# Reading a minibinder's interface with a phosphopantetheinyl transferase

A tryptophan stands out at this site on a Nonomuraea phosphopantetheinyl transferase. It sits in a loop next to an arginine, near strands bearing serines, valines and leucines. Our binder, 64 residues long, meets this surface with its third strand and two helices.

Target sequence: MNRWGSAMVGFAGLSRPQELVGDMRLEEVYTAAERLRSGYGRTLQHWAGRLAGKYAVLRLLGVSATAEHLGQAEVLPRPTANCAKTAVCHTGHPPAVRLAGALRAAAGPGQQIRLSLSHTDGKVLAVAVASARLPEDEDEA

Starting binder: MDEAYYDDEGNLTIIVKEGDEELKLTFSKEQLSEFNGDSSREDEYREFIEEIQEAMREALKDNR

Folding the sequences together gives this model.
């Protein structure tokens, strides 16, 4: 496992999320929750950002980029502990990663994968880092 | 101009500018738990920041 992974996804000139994933099935690459949340945007930026996050996670873990593996790295916004503590959540939440299947198994015990995203007018850069798992990282499900 | 700094909450912000474009990445202290604030590991934080800034510069160049 590398110390971090990065990926960039361009969305300029594209009009449909299927164009970002090429021959892969959109429902295999994105979870239902991801598709719902990504549909709120007027551009493909949210779709591209989640895809960049997925690739960055796979590169961090050293796992091949198949549609199945991309779908196993779910990227959705989630309040941070600091954001919840301060009640300052109107600016949006940082992306969070949930791992399933082979990706869950590939992650080390006691490790949490975290993302940072940035974008221009036509592309998104994602960086994934592995850090120590903290109590607030556990979902109640 | 490239920049990196910690804010009052311990979050690391890394910024790269080229022309009129800017990329800004923020890493919370939870994301940096391995790297956060330890002077004995300062070289690793500097290396991390420089490598992320290089990835950010590469992303800006690909915008052409």
């Amino acid at each position: 496992m590398n110390r971090w992974g990065s990926a960039m996804v361009g969305f300029a000139g594209l009009s449909r999320p299927q164009e970002l994933v090429g021959d892969m099935r959109l429902e295999e690459v994105y979870t239902a929750a991801e598709r719902l949340r990504s549909g709120y945007g007027r551009t493909l930026q949210h779709w591209a950002g989640r895809l960049a996050g997925k690739y960055a996670v796979l590169r961090l873990l050293g796992v091949s980029a198949t549609a199945e593996h991309l779908g196993q790295a779910e990227v959705l916004p989630r309040p941070t502990a600091n954001c919840a503590k301060t009640a300052v959540c109107h600016t949006g939440h940082p992306p969070a990663v949930r791992l399933a299947g082979a990706l869950r198994a590939a992650a080390g015990p006691g490790q949490q994968i975290r993302l940072s995203l940035s974008h221009t007018d036509g592309k998104v850069l994602a960086v994934a880092v592995a850090s120590a798992r903290l109590p607030e990282d556990e979902d109640e499900a | 101009m490239d920049e990196a700094y910690y804010d009052d909450e311990g979050n690391l912000t890394i910024i790269v500018k080229e022309g009129d474009e800017e990329l800004k990445l923020t890493f919370s202290k939870e994301q940096l738990s391995e790297f956060n604030g330890d002077s004995s590991r300062e070289d690793e934080y500097r290396e991390f920041i420089e490598e992320i800034q290089e990835a950010m510069r590469e992303a800006l160049k690909d915008n052409r």

All structures and outcomes here come from computation, not from measurement. Each variant is made from, and compared with, the best design so far, called the incumbent. Its edits carry forward only if it takes the incumbent's place.

## The rim and the outlying residues

Problem: Binder Glu9 lies in a loop and has no steady contact with the target. What does Glu9Asp do?

Solution: It is predicted to be neutral. Aspartate keeps the charge on a shorter side chain and likewise finds no partner.

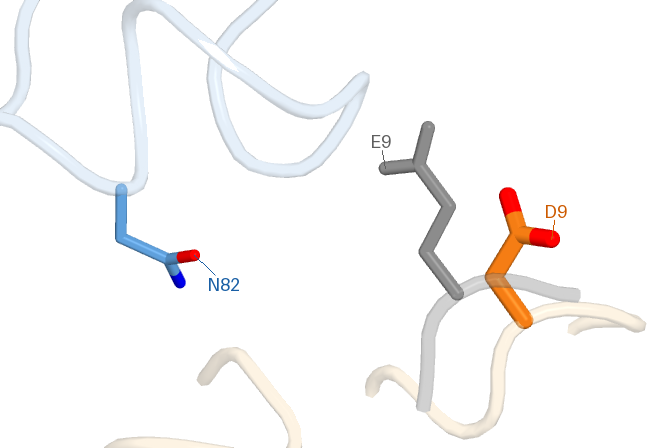
Glu9Asp near target Asn82, with the old side chain gray, the new one orange and the target blue. Dashes in these pictures mark polar contacts in a single prediction; the discussion ignores those that don't recur across predictions.

Problem: In helix 2, binder Ala59 makes a backbone hydrogen bond to target Lys123. What follows when Ala59Gly removes its methyl group?

Solution: Predicted affinity is about the same. The bond persists, presumably because it needs no side chain from the binder.

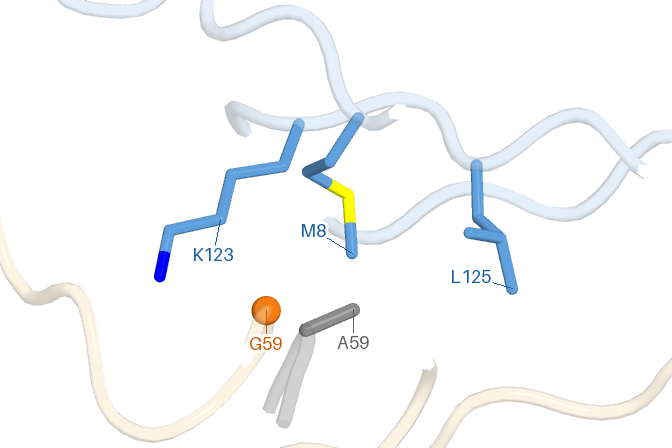
Ala59Gly with target Met8, Lys123 and Leu125.

Problem: Binder Ser33, in helix 1, grazes target Ser131 and Ala132. How does Ser33Thr fare?

Solution: The edit is predicted to be neutral. Threonine makes no lasting contact, and there was probably little to lose.

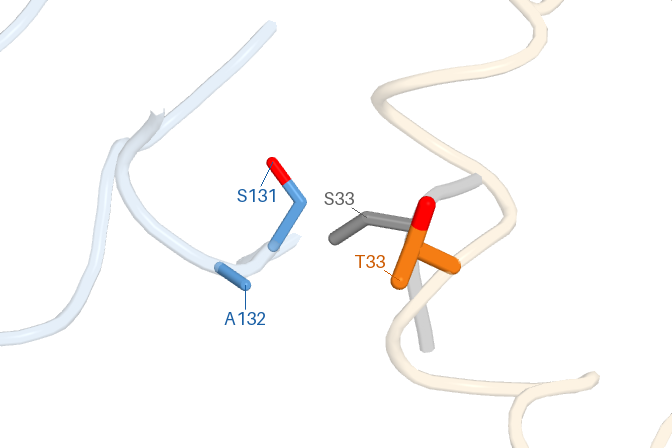
Ser33Thr beside target Ser131 and Ala132.

Problem: Binder Tyr6, in strand 1, has no regular partner on the target. Does removing its hydroxyl with Tyr6Phe matter?

Solution: Predicted affinity hardly moves. The new ring also stays out of the interface.

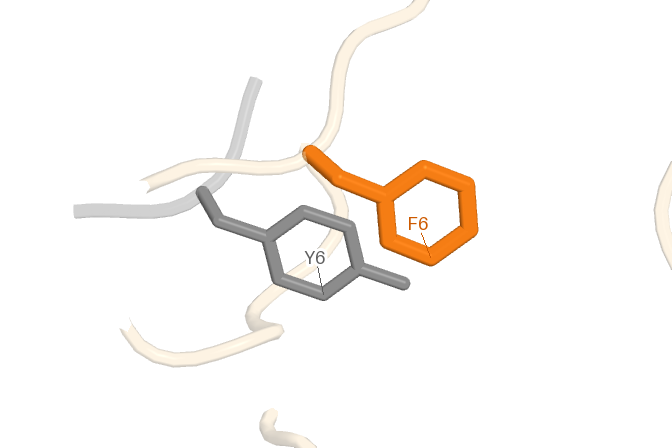
Tyr6Phe, with no target residue near enough to draw.

## Where the helices flank the strand

Problem: Return to binder Ala59 and its backbone bond to target Lys123. What about Ala59Trp?

Solution: This is predicted to be deleterious, and the binder can no longer be placed reliably. Since glycine is tolerated, a plausible reading is that the bulky indole lacks room.

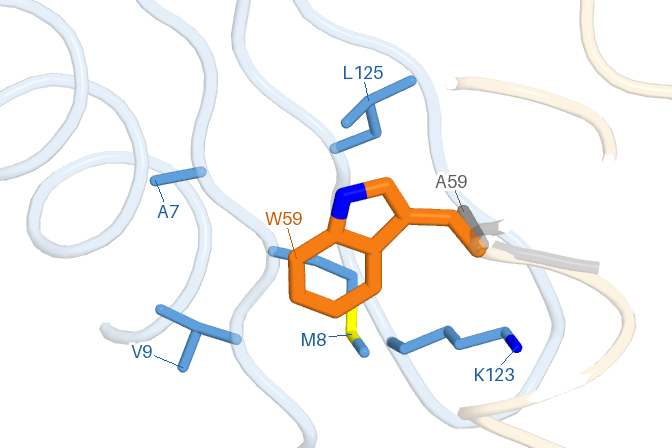
Ala59Trp laid onto the incumbent's pose, near target Met8, Lys123 and Leu125.

Problem: Binder Phe27, in strand 3, rests against target Ser116, Val127 and Val129, while Leu60 in helix 2 brushes target Thr120 and Lys123. What comes of Phe27Ser + Leu60Ser?

Solution: Predicted affinity is lower, with no trustworthy arrangement to inspect. Losing nonpolar cover over the valines may be costly, but the two edits cannot be separated.

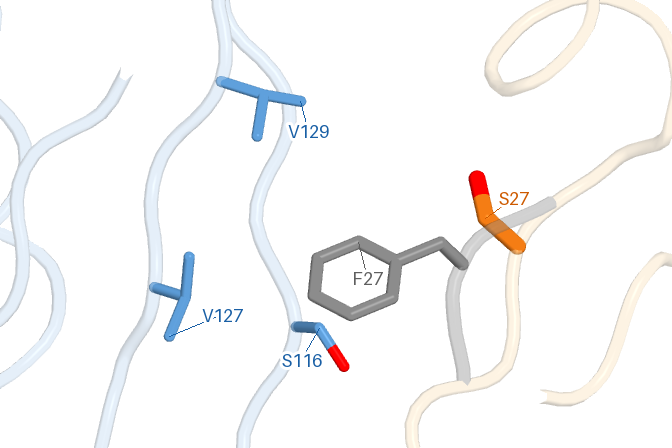
Phe27Ser overlaid on the incumbent's pose, with target Ser116, Val127 and Val129.

Problem: Binder Glu51, in helix 2, lies against target Trp4, and binder Leu60 skims target Thr120 and Lys123. What would you expect of Glu51Phe + Leu60Gln?

Solution: The pair is predicted to be deleterious. Its placement is too uncertain for contacts to explain why, and either edit could be responsible.

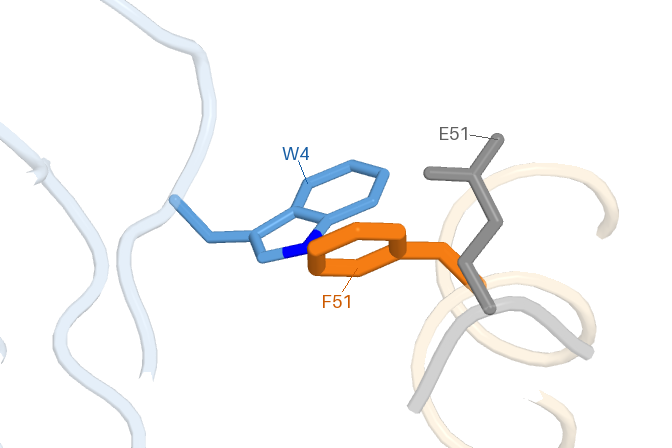
Glu51Phe laid onto the incumbent's pose beside target Trp4.

Problem: Binder Leu23, in strand 3, touches target Ser118, His119 and Thr120, and Gln31 in helix 1 touches target Arg114. How does Leu23Gly + Gln31Arg compare?

Solution: It has lower predicted affinity, and no dependable complex emerges. Glycine may loosen the strand, or the new arginine may repel target Arg114.

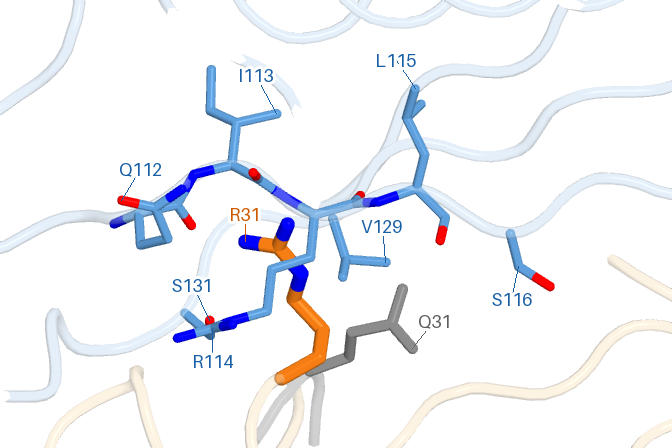
Gln31Arg overlaid on the incumbent's pose, near target Arg114, Leu115 and Ser116.

Problem: Take binder Gln31 alone, still leaning on target Arg114. What does Gln31Met do?

Solution: It is predicted to be beneficial, and this variant becomes the incumbent. Methionine keeps the contact with target Arg114 and adds Leu115, Ser116 and Val129. A flexible nonpolar chain probably settles along these strands better than an amide, which needs hydrogen-bond partners.

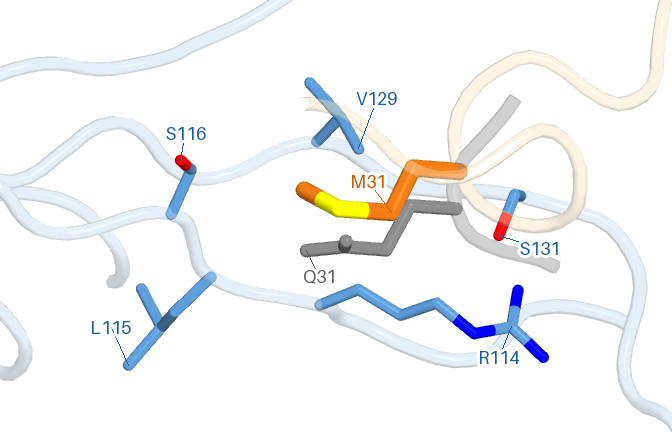
Gln31Met with target Arg114, Leu115, Ser116 and Val129.

## The tryptophan and the face of the strands

Problem: In the new incumbent, binder Glu51 both touches target Trp4 and hydrogen-bonds to it. What happens with Glu51Asn?

Solution: Predicted affinity is essentially unchanged. Asparagine stays against the ring without the hydrogen bond, suggesting that neither that bond nor the charge is essential.

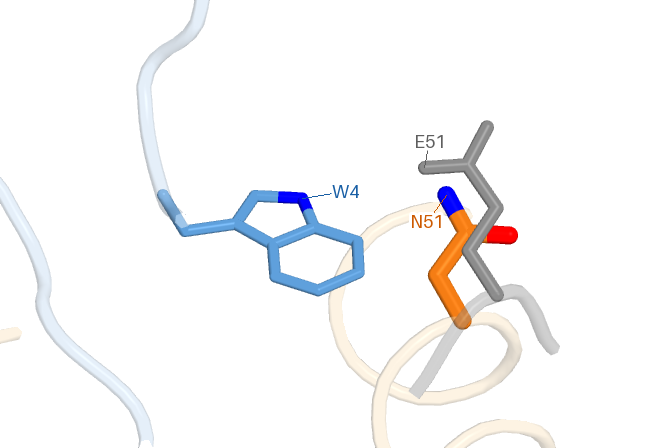
Glu51Asn beside target Trp4.

Problem: Binder Phe27 now covers target Ser116 and Val127. How does Phe27Leu fare?

Solution: The swap is predicted to be neutral. Leucine only just reaches those residues, but binder Met31 picks up target Val127 and binder Phe35 picks up target Val129, which may compensate.

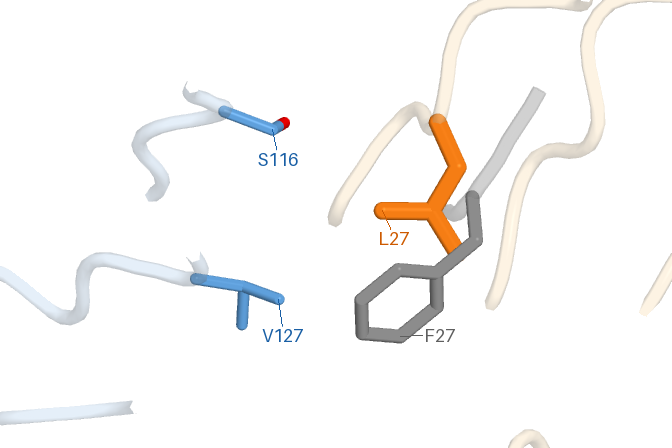
Phe27Leu with target Ser116 and Val127.

Problem: Binder Leu25, in strand 3, lies on target Ser116, Leu117, Ser118 and Val127, whereas Glu34 in helix 1 has no steady partner. What does Leu25Phe + Glu34Ile bring?

Solution: Predicted affinity is far higher, and both edits join Met31 in the incumbent. Phe25 keeps the old contacts and extends to target Leu125 and Ala126. Ile34 meets target Val129 and Ser131 and makes a backbone hydrogen bond to target Arg3. Burying more nonpolar surface is the likely reason, though the credit belongs to the pair.

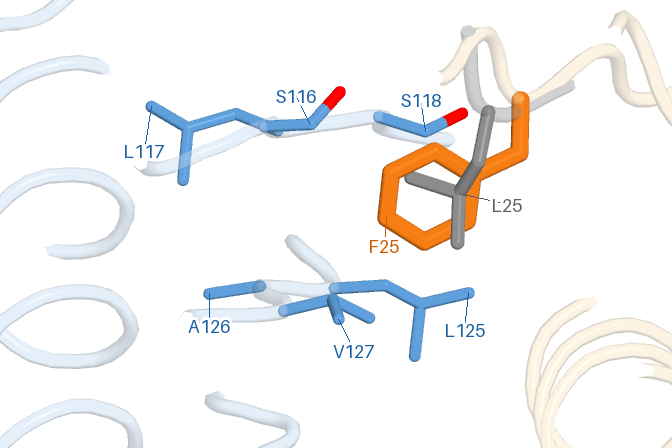
Leu25Phe with target Ser116 to Ser118 and Leu125 to Val127.

## Around the target's Lys123 and Leu125

Problem: Binder Ser33 grazes target Ser131, and Asp62 in helix 2 now forms a salt bridge with target Lys123. What is the effect of Ser33Thr + Asp62Ser?

Solution: The variant is predicted to be strongly deleterious. Thr33 remains marginal, Ser62 trades the salt bridge for a backbone hydrogen bond, and binder Ile34 loses its bond to target Arg3. Either the lost charge or a disturbed helix 1 could matter.

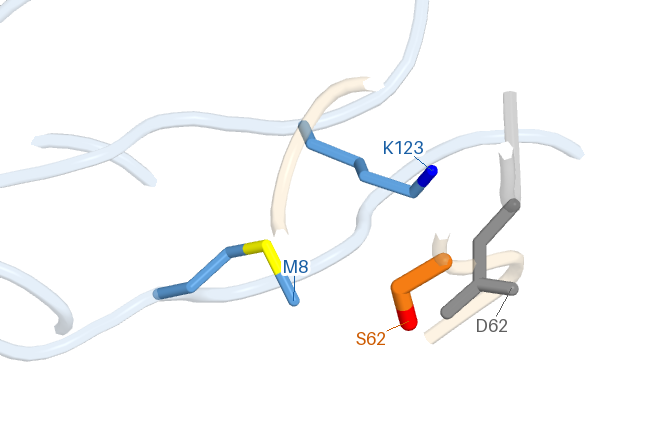
Asp62Ser with target Met8 and Lys123.

Problem: Binder Phe25 spans target Ser116 to Ser118 and Leu125 to Val127, and Met56 in helix 2 also presses on target Leu125. Where does Phe25Met + Met56Val lead?

Solution: Predicted affinity is much lower. Met25 misses target Ala126, while Val56 still reaches target Leu125. Two smaller side chains may fill this region less snugly, but their shares are unclear.

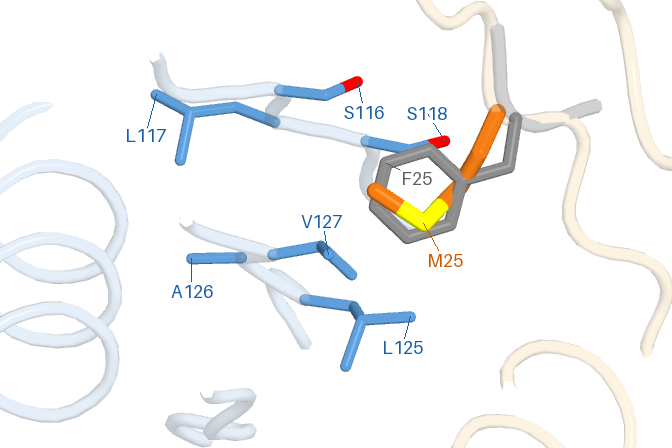
Phe25Met with target Ser116 to Ser118 and Leu125 to Val127.

Problem: Keep the ring and change only binder Met56, the neighbor of target Leu125. How does Met56Val fare?

Solution: Alone, it is predicted to be strongly deleterious. Valine scarcely reaches target Leu125 and Val127, and the binder shifts on the target. Its short, branched side chain, also less suited to a helix, probably cannot replace methionine's reach.

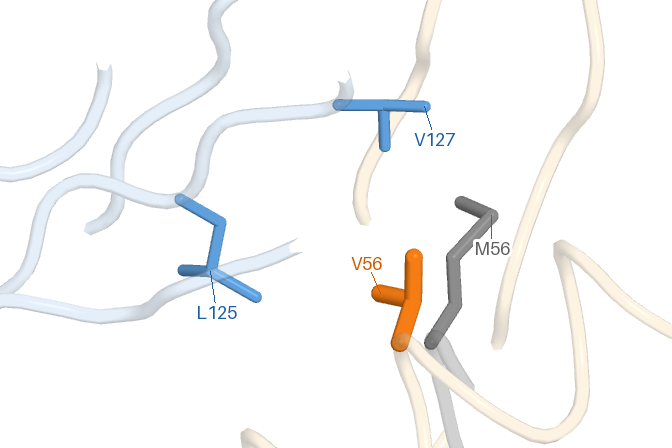
Met56Val with target Leu125 and Val127, the incumbent laid onto the new pose.

Problem: Binder Asp62 pairs its charge with target Lys123. What does Asp62Ser do by itself?

Solution: It is predicted to be neutral. Serine hydrogen-bonds to the lysine, so the salt bridge seems dispensable. The loss with Ser33Thr + Asp62Ser therefore points to the combination, or to Thr33 now that it adjoins binder Ile34, since the starting design tolerates threonine.

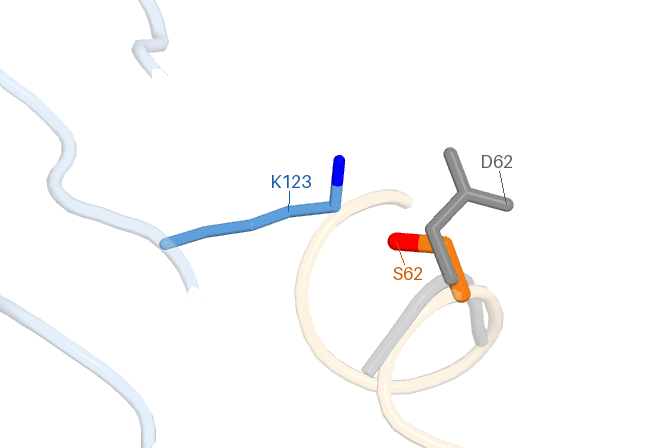
Asp62Ser beside target Lys123.

## From the tryptophan loop across to Val127

Problem: In helix 2, binder Glu44 forms a salt bridge with target Arg3, while binder Glu51 rests on target Trp4 and hydrogen-bonds to it and to target Ser6. What about Glu44Asp + Glu51Phe?

Solution: Predicted affinity stays about level. Asp44 preserves the bridge, and Phe51 lies against target Trp4 and Ser6, perhaps offsetting the lost hydrogen bonds. This casts suspicion on Leu60Gln in the earlier pair, although the surrounding design has changed.

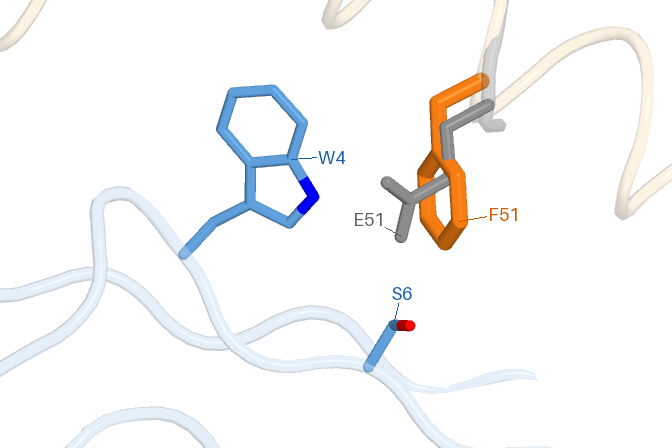
Glu51Phe with target Trp4 and Ser6.

Problem: Binder Phe25 straddles the target strands carrying Ser116 and Val127, and binder Asp62 pairs with target Lys123. How does Phe25Met + Asp62Ser compare?

Solution: Its predicted affinity is lower. Ser62 again hydrogen-bonds to the lysine and is tolerated alone, making Met25 the likelier cause. Methionine touches the same residues as the ring, so its contacts do not explain the loss; a flat, rigid shape may simply fit better.

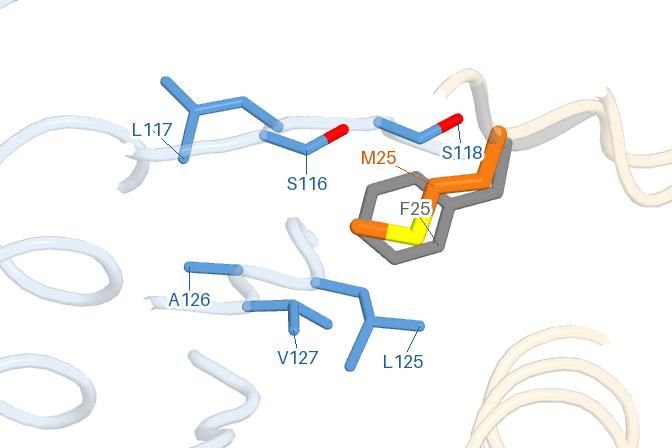
Phe25Met near target Ser116, Ser118, Leu125 and Val127.

Problem: Binder Ile52, in helix 2, sits against target Val127. Does trimming a carbon with Ile52Val matter?

Solution: The edit is predicted to be neutral. Valine makes only glancing contact, suggesting that the extra carbon contributes little.

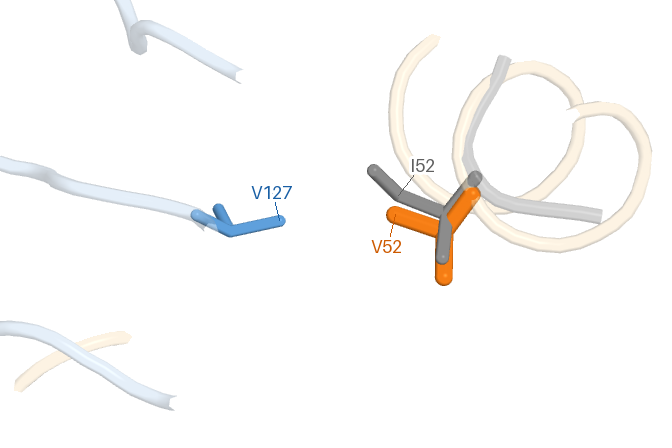
Ile52Val beside target Val127.

## The interface as a whole

The best design carries Leu25Phe + Gln31Met + Glu34Ile. Its predicted affinity is far higher than the starting binder's, and its interface is modelled with confidence.

Final binder: MDEAYYDDEGNLTIIVKEGDEELKFTFSKEMLSIFNGDSSREDEYREFIEEIQEAMREALKDNR

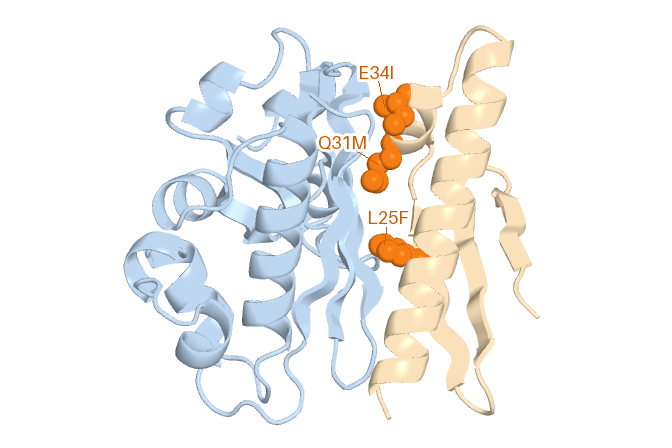
The final complex, with the target pale blue, the binder pale orange and side chains that differ from the start as orange spheres.

What does this target want? The predictions favor a binder strand whose Lys24 and Thr26 make backbone hydrogen bonds to target Ser118 and Ser116, with nonpolar side chains covering target Leu125, Val127 and Val129. On the binder, that means phenylalanine at 25 together with isoleucine at 34, and long, flexible methionines at 31 and 56. Position 27 accepts phenylalanine or leucine, and 52 accepts isoleucine or valine.

Binder Phe35 and Phe48 adjoin target Trp4, though no edit tests them, while binder position 51 tolerates polar or aromatic side chains. At the edges, either acid at 44 pairs with target Arg3, and aspartate or serine at 62 serves target Lys123.

The predictions disfavor tryptophan at binder position 59, valine at 56 and probably methionine at 25. With less certainty about the individual edits, they also argue against glycine at 23, arginine at 31 and polar replacements at 27 or 60. Edits that seem harmless separately, such as Ser33Thr and Asp62Ser, need checking again when they are combined or their neighbors change.